# Fitting a helical minibinder to a monooxygenase surface

A protein surface built from helices poses a problem of both shape and chemistry. On the antibiotic biosynthesis monooxygenase from Fimbriiglobus ruber, the site considered here sets small alanines and prolines beside large aromatic rings, with polar and charged groups among them. A binder must cover this uneven nonpolar relief while leaving the polar groups either a partner or access to water.

The target sequence is: MFVSGITATAEDGSIVGQGDPDAKATQALKNIEVDRHLDSHACHAEVIRYKIAEGWEPAFEDAYRQAQTYLAKLPHCLGYELTRCLKESNRYVLLIRWESVDGHMKGFRGSPAFQPFVALIAPFFKQIEEMEHYEPTGIELTKAA

The starting design, a minibinder of 63 residues, is: SSEEEMLRIFNKLQLILSSLENKADEEDDEEAKKIVERLQKILYDAMREFFGEEEFDDFVEKF

A model of the two together, with the target as the first chain:
Amino acid sequence: MFVSGITATAEDGSIVGQGDPDAKATQALKNIEVDRHLDSHACHAEVIRYKIAEGWEPAFEDAYRQAQTYLAKLPHCLGYELTRCLKESNRYVLLIRWESVDGHMKGFRGSPAFQPFVALIAPFFKQIEEMEHYEPTGIELTKAA
Amino acid sequence: SSEEEMLRIFNKLQLILSSLENKADEEDDEEAKKIVERLQKILYDAMREFFGEEEFDDFVEKF
């Protein structure tokens, strides 16, 4: 538990380690120990592949443009991206990165955001070709532009 | 087809309800929130019946 009062954030919004190197090192070690309790905290990717009926692509993208507002509100959603196949412009992949299994299952599915999100994409649900969940392998790199 | 027409109607209605929900949230309009939530439930149940309850529930559970 921690208390707010400086610029670095702790559990209750308190600022940690302002101007004190020993306090920063202590907080970093505490964060590492929290990460090592990963049973329900392991991050994962949700991947959904669509083949959209021809002529429905604008409506599909409009639905997701609106649905993303529900994901954007969720602190446990680390990011998302809807991509369209270069070769077949009616094929899409949605990637959602979840901070943890609990963040996904309790934070999203148990929240008031879940039903409105699902409702927006429901007209397209029979056009899902694949929906699966993937754990990171650690093999990744993002290079700065 | 009548199935395609219903899909178009559901798509448009969901966009409208979502926009109204976002506006009610932005304005902190609690009465509007309650009305929108009631309409969302009605439409959700209608879509569930239209697609088939078992198939729709399976879709929801995978997400």

None of these binders has been made or assayed, and all structures and outcomes are computed.

At the start, the binder's first helix runs from the target's W56 past L120 and Q66 to Y70 and K73. Its second helix lies along the target from Q115 to F125, and its third helix and terminal residue reach the target's F114, F117, F125 and M131. Every substitution below is in the binder, and each mutant is built from, and compared with, the best design so far.

## 1. Positions 8 and 14

This mutant combines R to V at position 8 with Q to I at position 14, and predicted binding is greatly reduced. V8 still meets the target's W56, and I14 adds the target's P123 to its contacts with A119 and L120. Nearby, however, the binder's L15 loses the target's D62 and L120. A branched residue at 14 may disturb the seating of the first helix. The starting design is retained.

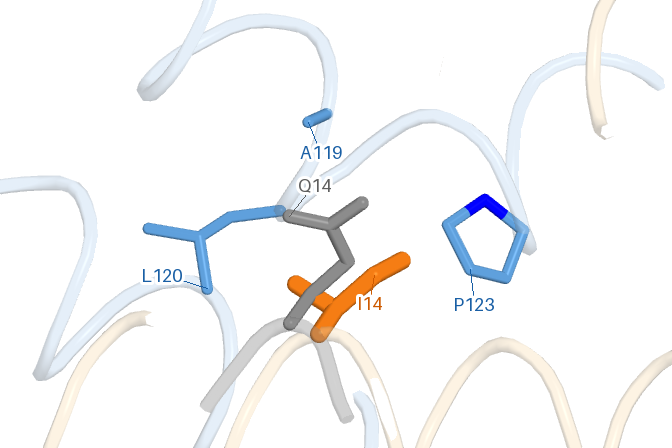
Q to I at position 14, with the old side chain in gray, the new one in orange and target residues A119, L120 and P123 in blue. Only one of the repeated predictions is pictured each time, with dashes for its possible hydrogen bonds; the text goes by what most predictions agree on, which may be fewer bonds.

## 2. Positions 59 and 61

With F to Y at position 59 and E to N at position 61, the binder is predicted to bind more tightly. F59 lies against the target's V118, A122, F125 and I128, whereas Y59 rests on F125 and K126, perhaps a more comfortable setting for a hydroxyl. N61 gains a backbone hydrogen bond with the target's R109, which E61 only grazes. Either change could be responsible, and both are carried forward.

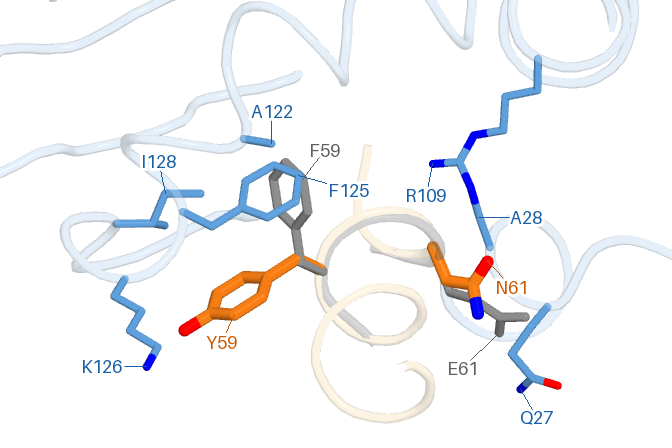
F to Y at position 59 and E to N at position 61, near target residues R109, F125 and K126.

## 3. Positions 11 and 59

Changing N to D at position 11 and Y to F at position 59 gives a mutant that is far inferior by the score. F59 recovers its original nonpolar contacts, while D11 gives up the asparagine's packing against the target's P123. The salt bridge from the binder's E3 to the target's K126 also disappears. An unpartnered carboxylate may be costly, but its effect cannot be separated from that of the reversion. Neither substitution is kept.

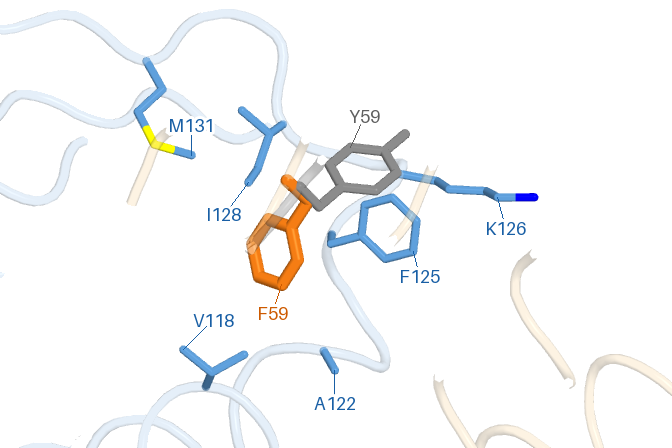
Y to F at position 59, among target residues V118, A122, F125 and I128.

## 4. Positions 4 and 62

E to V at position 4 and K to D at position 62 leave predicted binding essentially unchanged. V4 loses the glutamate's hydrogen bond and most of its contact with the target's W56. The new aspartate stays against the target's M131 but lacks the backbone hydrogen bond to R109. Both bonds appear dispensable, and the best design so far stands.

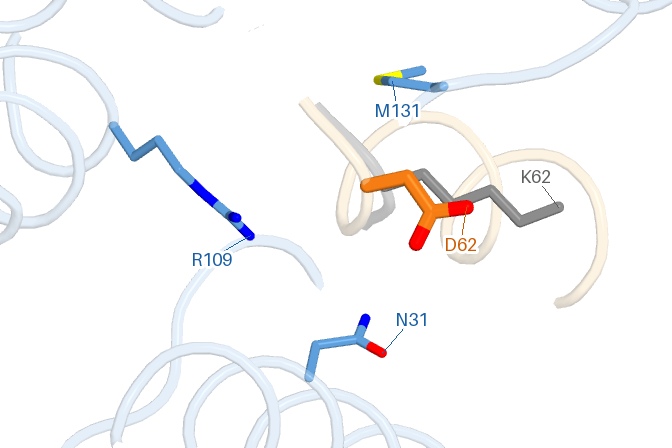
K to D at position 62, beside target residues R109 and M131.

## 5. Positions 21 and 47

The mutant with E to L at position 21 and M to W at position 47 is predicted to bind much more weakly. Leucine cannot replace the glutamate's hydrogen bond to the target's Y70. M47 covers the target's A119 and A122, while the larger W47 sits over A122 and P123, and the binder's F51 loses contact with that same A122. The missing bond and local crowding are both plausible causes, and the pair is discarded.

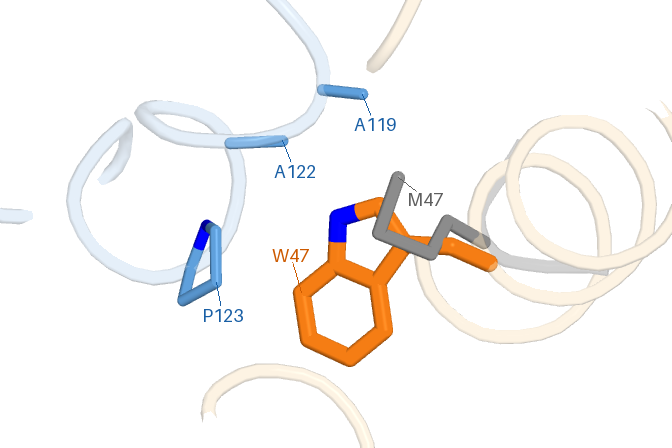
M to W at position 47, over target residues A119, A122 and P123.

## 6. Positions 44 and 47

After Y to R at position 44 and M to I at position 47, predicted binding is sharply reduced. R44 keeps the tyrosine's contact with the target's Q115 and adds a hydrogen bond to it, but I47 scarcely reaches the target's A119 and A122. Isoleucine is as nonpolar as methionine and shorter, so reach may matter here. Neither change is adopted.

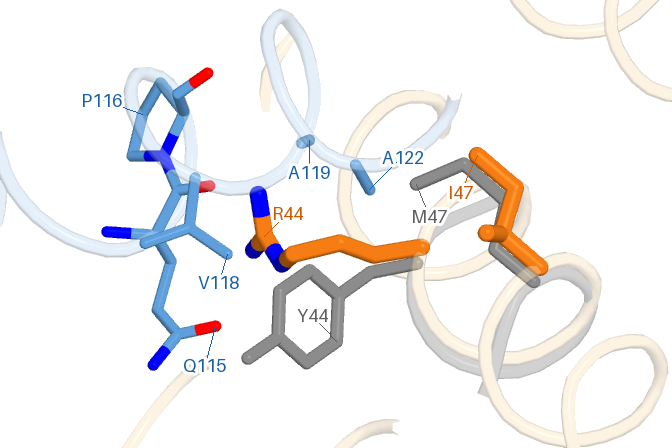
Y to R at position 44 and M to I at position 47, facing target residues Q115, A119 and A122.

## 7. Positions 15 and 60

L to F at position 15 with V to K at position 60 is inferior by the score. F15 meets the same target residues as leucine, D62 and Q66. K60 keeps the target's F114 and exchanges F125 for V118, bringing a charge to a nonpolar patch, which is probably unfavorable. The binder's M47 and F51 also leave the target's A122. The mutant is set aside.

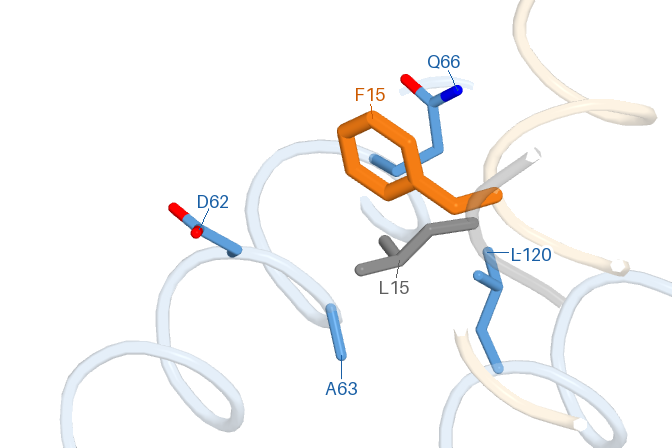
L to F at position 15, near target residues D62, A63, Q66 and L120.

## 8. Positions 4 and 18

E to R at position 4 and S to W at position 18 reduce predicted binding. R4 touches the target's W56 without the former hydrogen bond. S18 hydrogen bonds to the target's Q66 and Y70; W18 spreads across both and bonds to T69 and the backbone of Q66. Its bulk may displace the binder, since contacts with the target's D62 and A122 are lost elsewhere. Both changes are dropped.

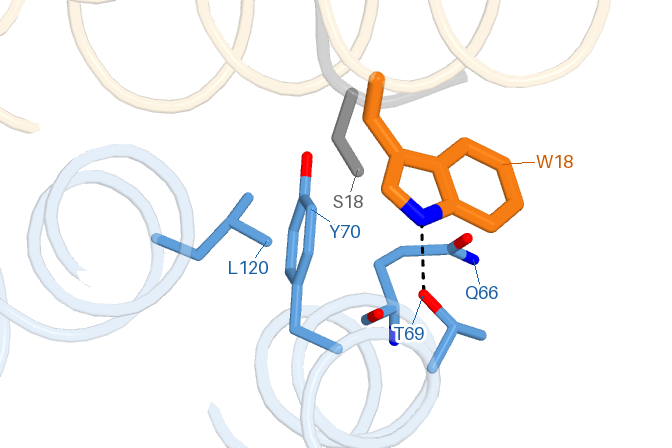
S to W at position 18, against target residues Q66, T69 and Y70.

## 9. Positions 8 and 44

With R to T at position 8 and Y to S at position 44, predicted binding is greatly reduced. T8 remains on the target's W56, although the binder's E4 no longer packs there, and S44 hardly reaches the target's Q115. As in mutant 1, a short branched residue replaces R8, which suggests without proving that the long arginine suits the indole ring. The best design so far is retained.

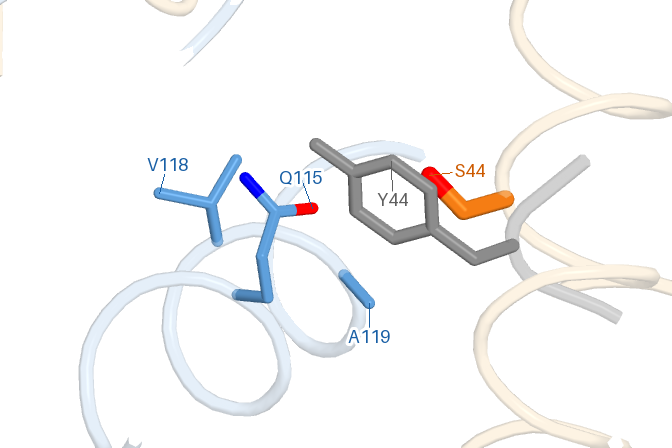
Y to S at position 44, opposite target residues Q115, V118 and A119.

## 10. Positions 21, 22, 44 and 59

This mutant carries E to F at position 21, N to Y at position 22, Y to S at position 44 and Y to W at position 59. It is far inferior by the score. F21 loses the hydrogen bond to the target's Y70, Y22 gains bonds to the target backbone at D62 and Q66, and S44 meets the target's A119 in place of Q115. W59 trades the target's K126 for a nonpolar patch from V118 to I128. The whole binder shifts, so no single cause can be assigned, and nothing is kept.

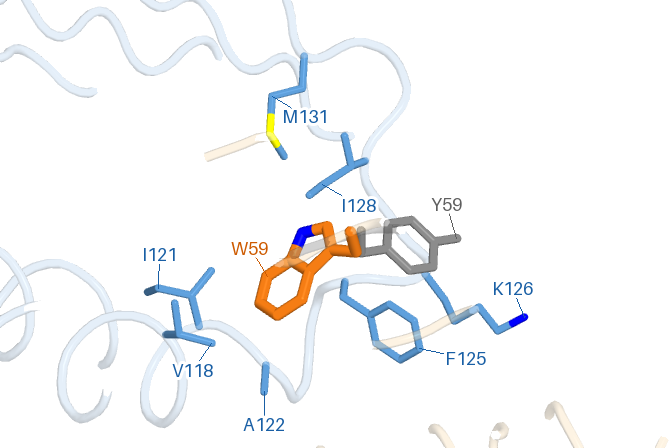
Y to W at position 59, among target residues V118, I121, A122, F125 and I128.

## 11. Positions 14 and 56

Q to I at position 14 and F to I at position 56 yield a binder predicted to bind far more weakly. I14 again extends to the target's P123, which the binder's N11 now loses. I56 keeps the target's F125 but releases A122, and the binder's F51 leaves both. Isoleucine at 14 also accompanies the large loss in mutant 1, making it the likelier cause. The pair is rejected.

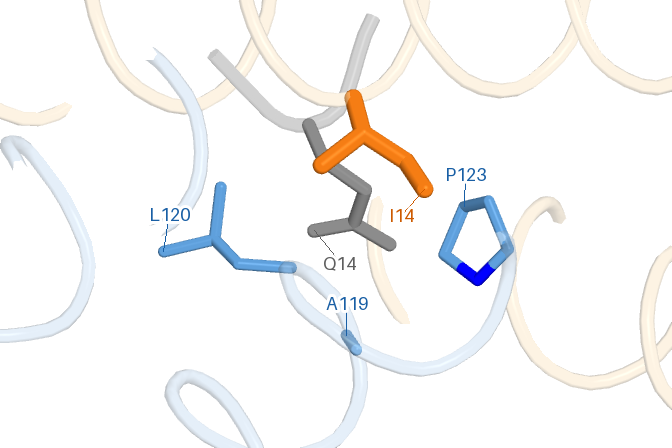
Q to I at position 14, beside target residues A119, L120 and P123.

## 12. Positions 18 and 62

When S to W at position 18 is joined by K to W at position 62, predicted binding is strongly reduced. W18 repeats its contacts from mutant 8, and the binder's L15 again loses the target's D62. W62 stays on the target's M131 without the backbone bond to R109. Since mutant 4 tolerates losing that bond, excess bulk is the more plausible explanation. Neither tryptophan is retained.

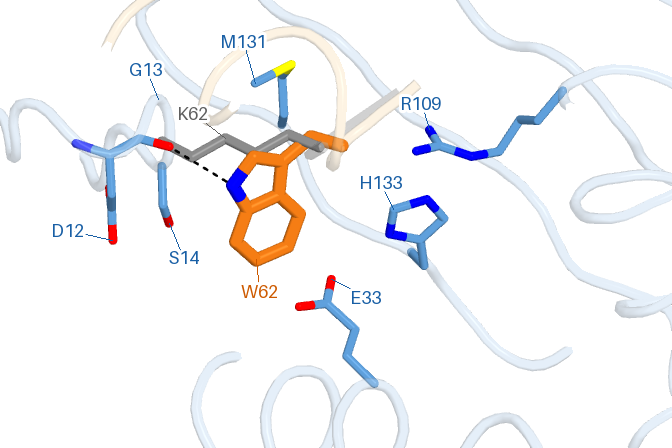
K to W at position 62, near target residues R109, M131 and H133.

## 13. Positions 4 and 51

E to D at position 4 and F to Y at position 51 are about neutral by the score. The shorter D4 largely withdraws from the target's W56. Y51 preserves the ring's packing on the target's A122, F125 and K126 and adds a hydrogen bond to the backbone of A122. Such a bond may only repay the cost of removing water from the hydroxyl. The best design so far stays in place.

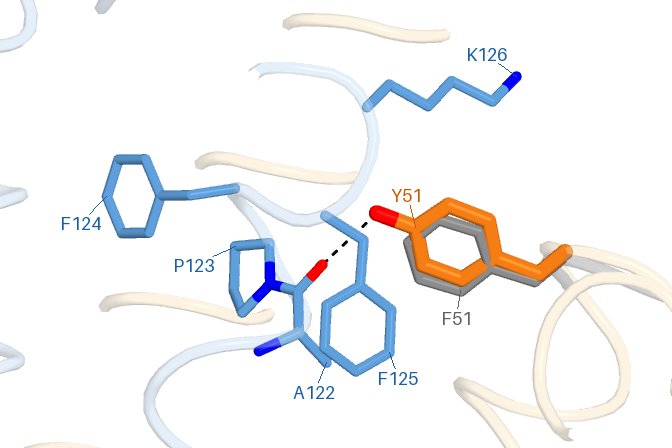
F to Y at position 51, with target residues A122, F125 and K126.

## 14. Positions 15, 21, 47 and 63

The substitutions are L to I at position 15, E to D at position 21, M to Q at position 47 and F to I at position 63. Predicted binding is improved. I15 adds the target's A63 to D62 and Q66, and D21 preserves the hydrogen bond to the target's Y70. Q47, similar in length to methionine, replaces nonpolar packing with a hydrogen bond to the target backbone at A119. I63 touches less of the target than phenylalanine does, yet holds F114, F117, V118, M131 and the backbone bond to H104. The credit cannot be divided, and all four are carried forward.

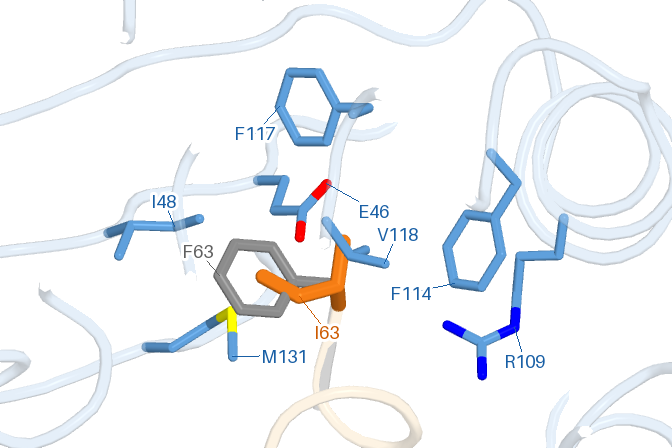
F to I at position 63, among target residues F114, F117, V118 and M131.

## 15. Positions 55 and 61

Following E to R at position 55 and N to T at position 61, predicted binding is about the same. R55 turns a salt bridge with the target's K126 into a meeting of like charges, but the binder's E3 regains its own bridge to that lysine, possibly compensating. Here both asparagine and threonine at 61 merely brush the target's R109. The changes are not adopted.

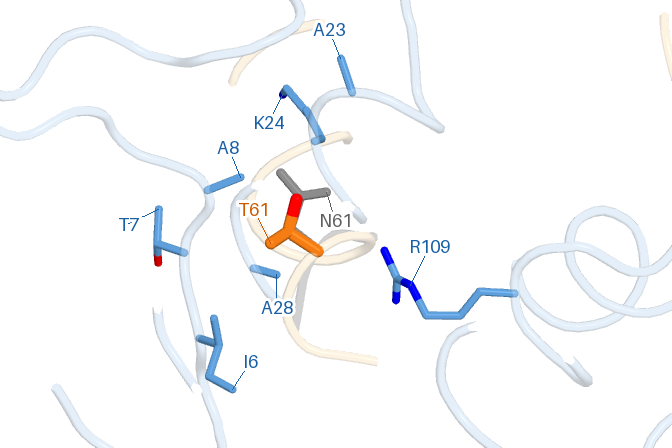
N to T at position 61, near target residues K24 and R109.

## 16. Positions 14 and 18

Q to A at position 14 together with S to A at position 18 is superior by the score. A14 keeps the contacts with the target's A119 and L120. A18 gives up a hydrogen bond to the target's Q66 and nestles against Q66, Y70 and L120, while the binder's E3 pairs with the target's K126 in place of E55. Alanine favors helices, and its small size may let the two surfaces fit closely. Both substitutions are kept.

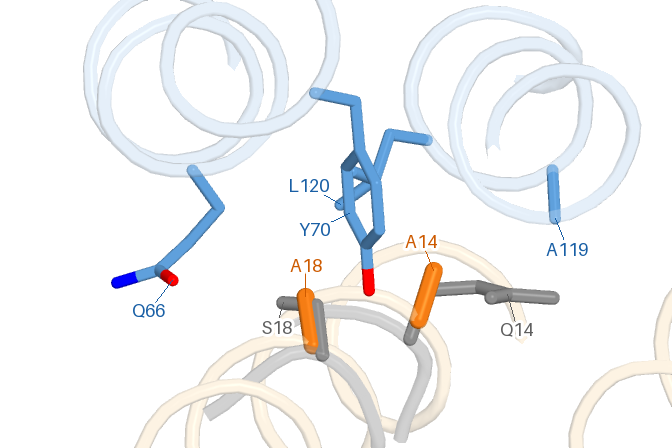
S to A at position 18 and Q to A at position 14, facing target residues Q66, Y70, A119 and L120.

## 17. Positions 44 and 56

Y to T at position 44 and F to V at position 56 make little difference to predicted binding. The smaller residues nearly abandon the target's Q115, V118 and F125, while the binder's Y59 gains contact with the target's I128 and a hydrogen bond to the backbone of F125, which may offset the loss. Neither ring seems essential in this background. The best design so far is unchanged.

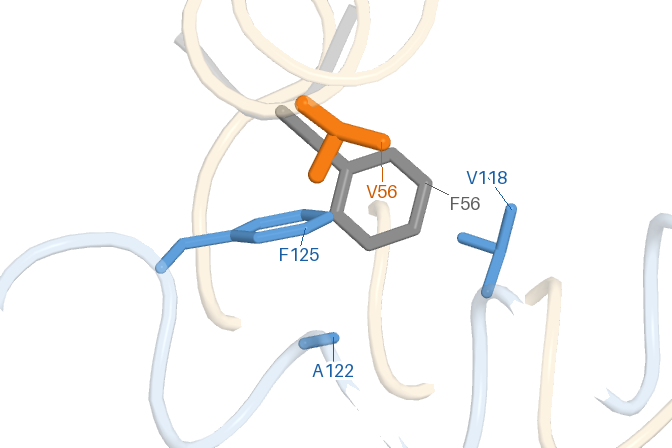
F to V at position 56, beside target residues V118, A122 and F125.

## The resulting design and what the site favors

The best design overall is mutant 16, which also carries the substitutions of mutants 2 and 14. It is predicted to bind much more tightly than the starting design, and its interface is modelled with confidence.

Its sequence is: SSEEEMLRIFNKLAIILASLDNKADEEDDEEAKKIVERLQKILYDAQREFFGEEEFDDYVNKI

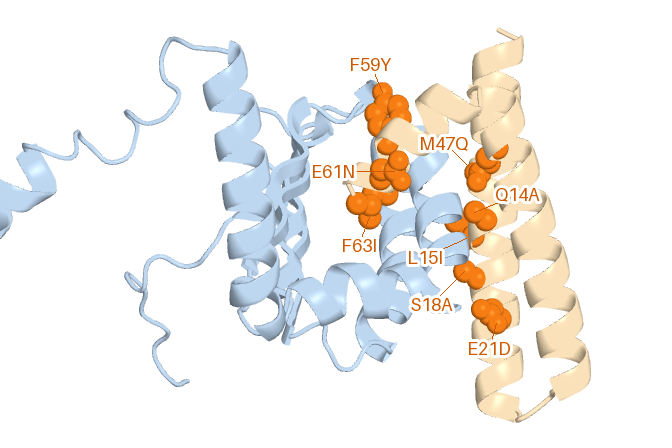
The final complex, with the target in pale blue, the binder in pale orange and side chains that differ from the start as orange spheres.

Because the substitutions come in groups, preferences at single positions are inferences. On the binder's first helix, the predictions favor alanines at 14 and 18 against the target's L120 and its neighbors, and an aliphatic residue at 15. Around these, they favor arginine at 8 on the target's W56, a neutral amide at 11, and a carboxylate at 21 to bond with the target's Y70.

Further along the binder, they favor a long, slender residue at 47, with glutamine able to bond to the target backbone at A119. The target surface around F125 and K126 suits an aromatic ring at 51 and tyrosine at 59, and the patch around its F114 suits moderate nonpolar residues at 60 and 63. Binder positions 4, 44, 55, 56, 61 and 62 each tolerate at least one replacement.

The predictions argue against isoleucine at 14 or 47, tryptophan at 18 or 47, short branched residues at 8, nonpolar residues at 21, and new charges at 11 or 60. Larger side chains often gain contacts locally while their neighbors lose them, so the modelled site favors residues sized to let all three helices sit against it together.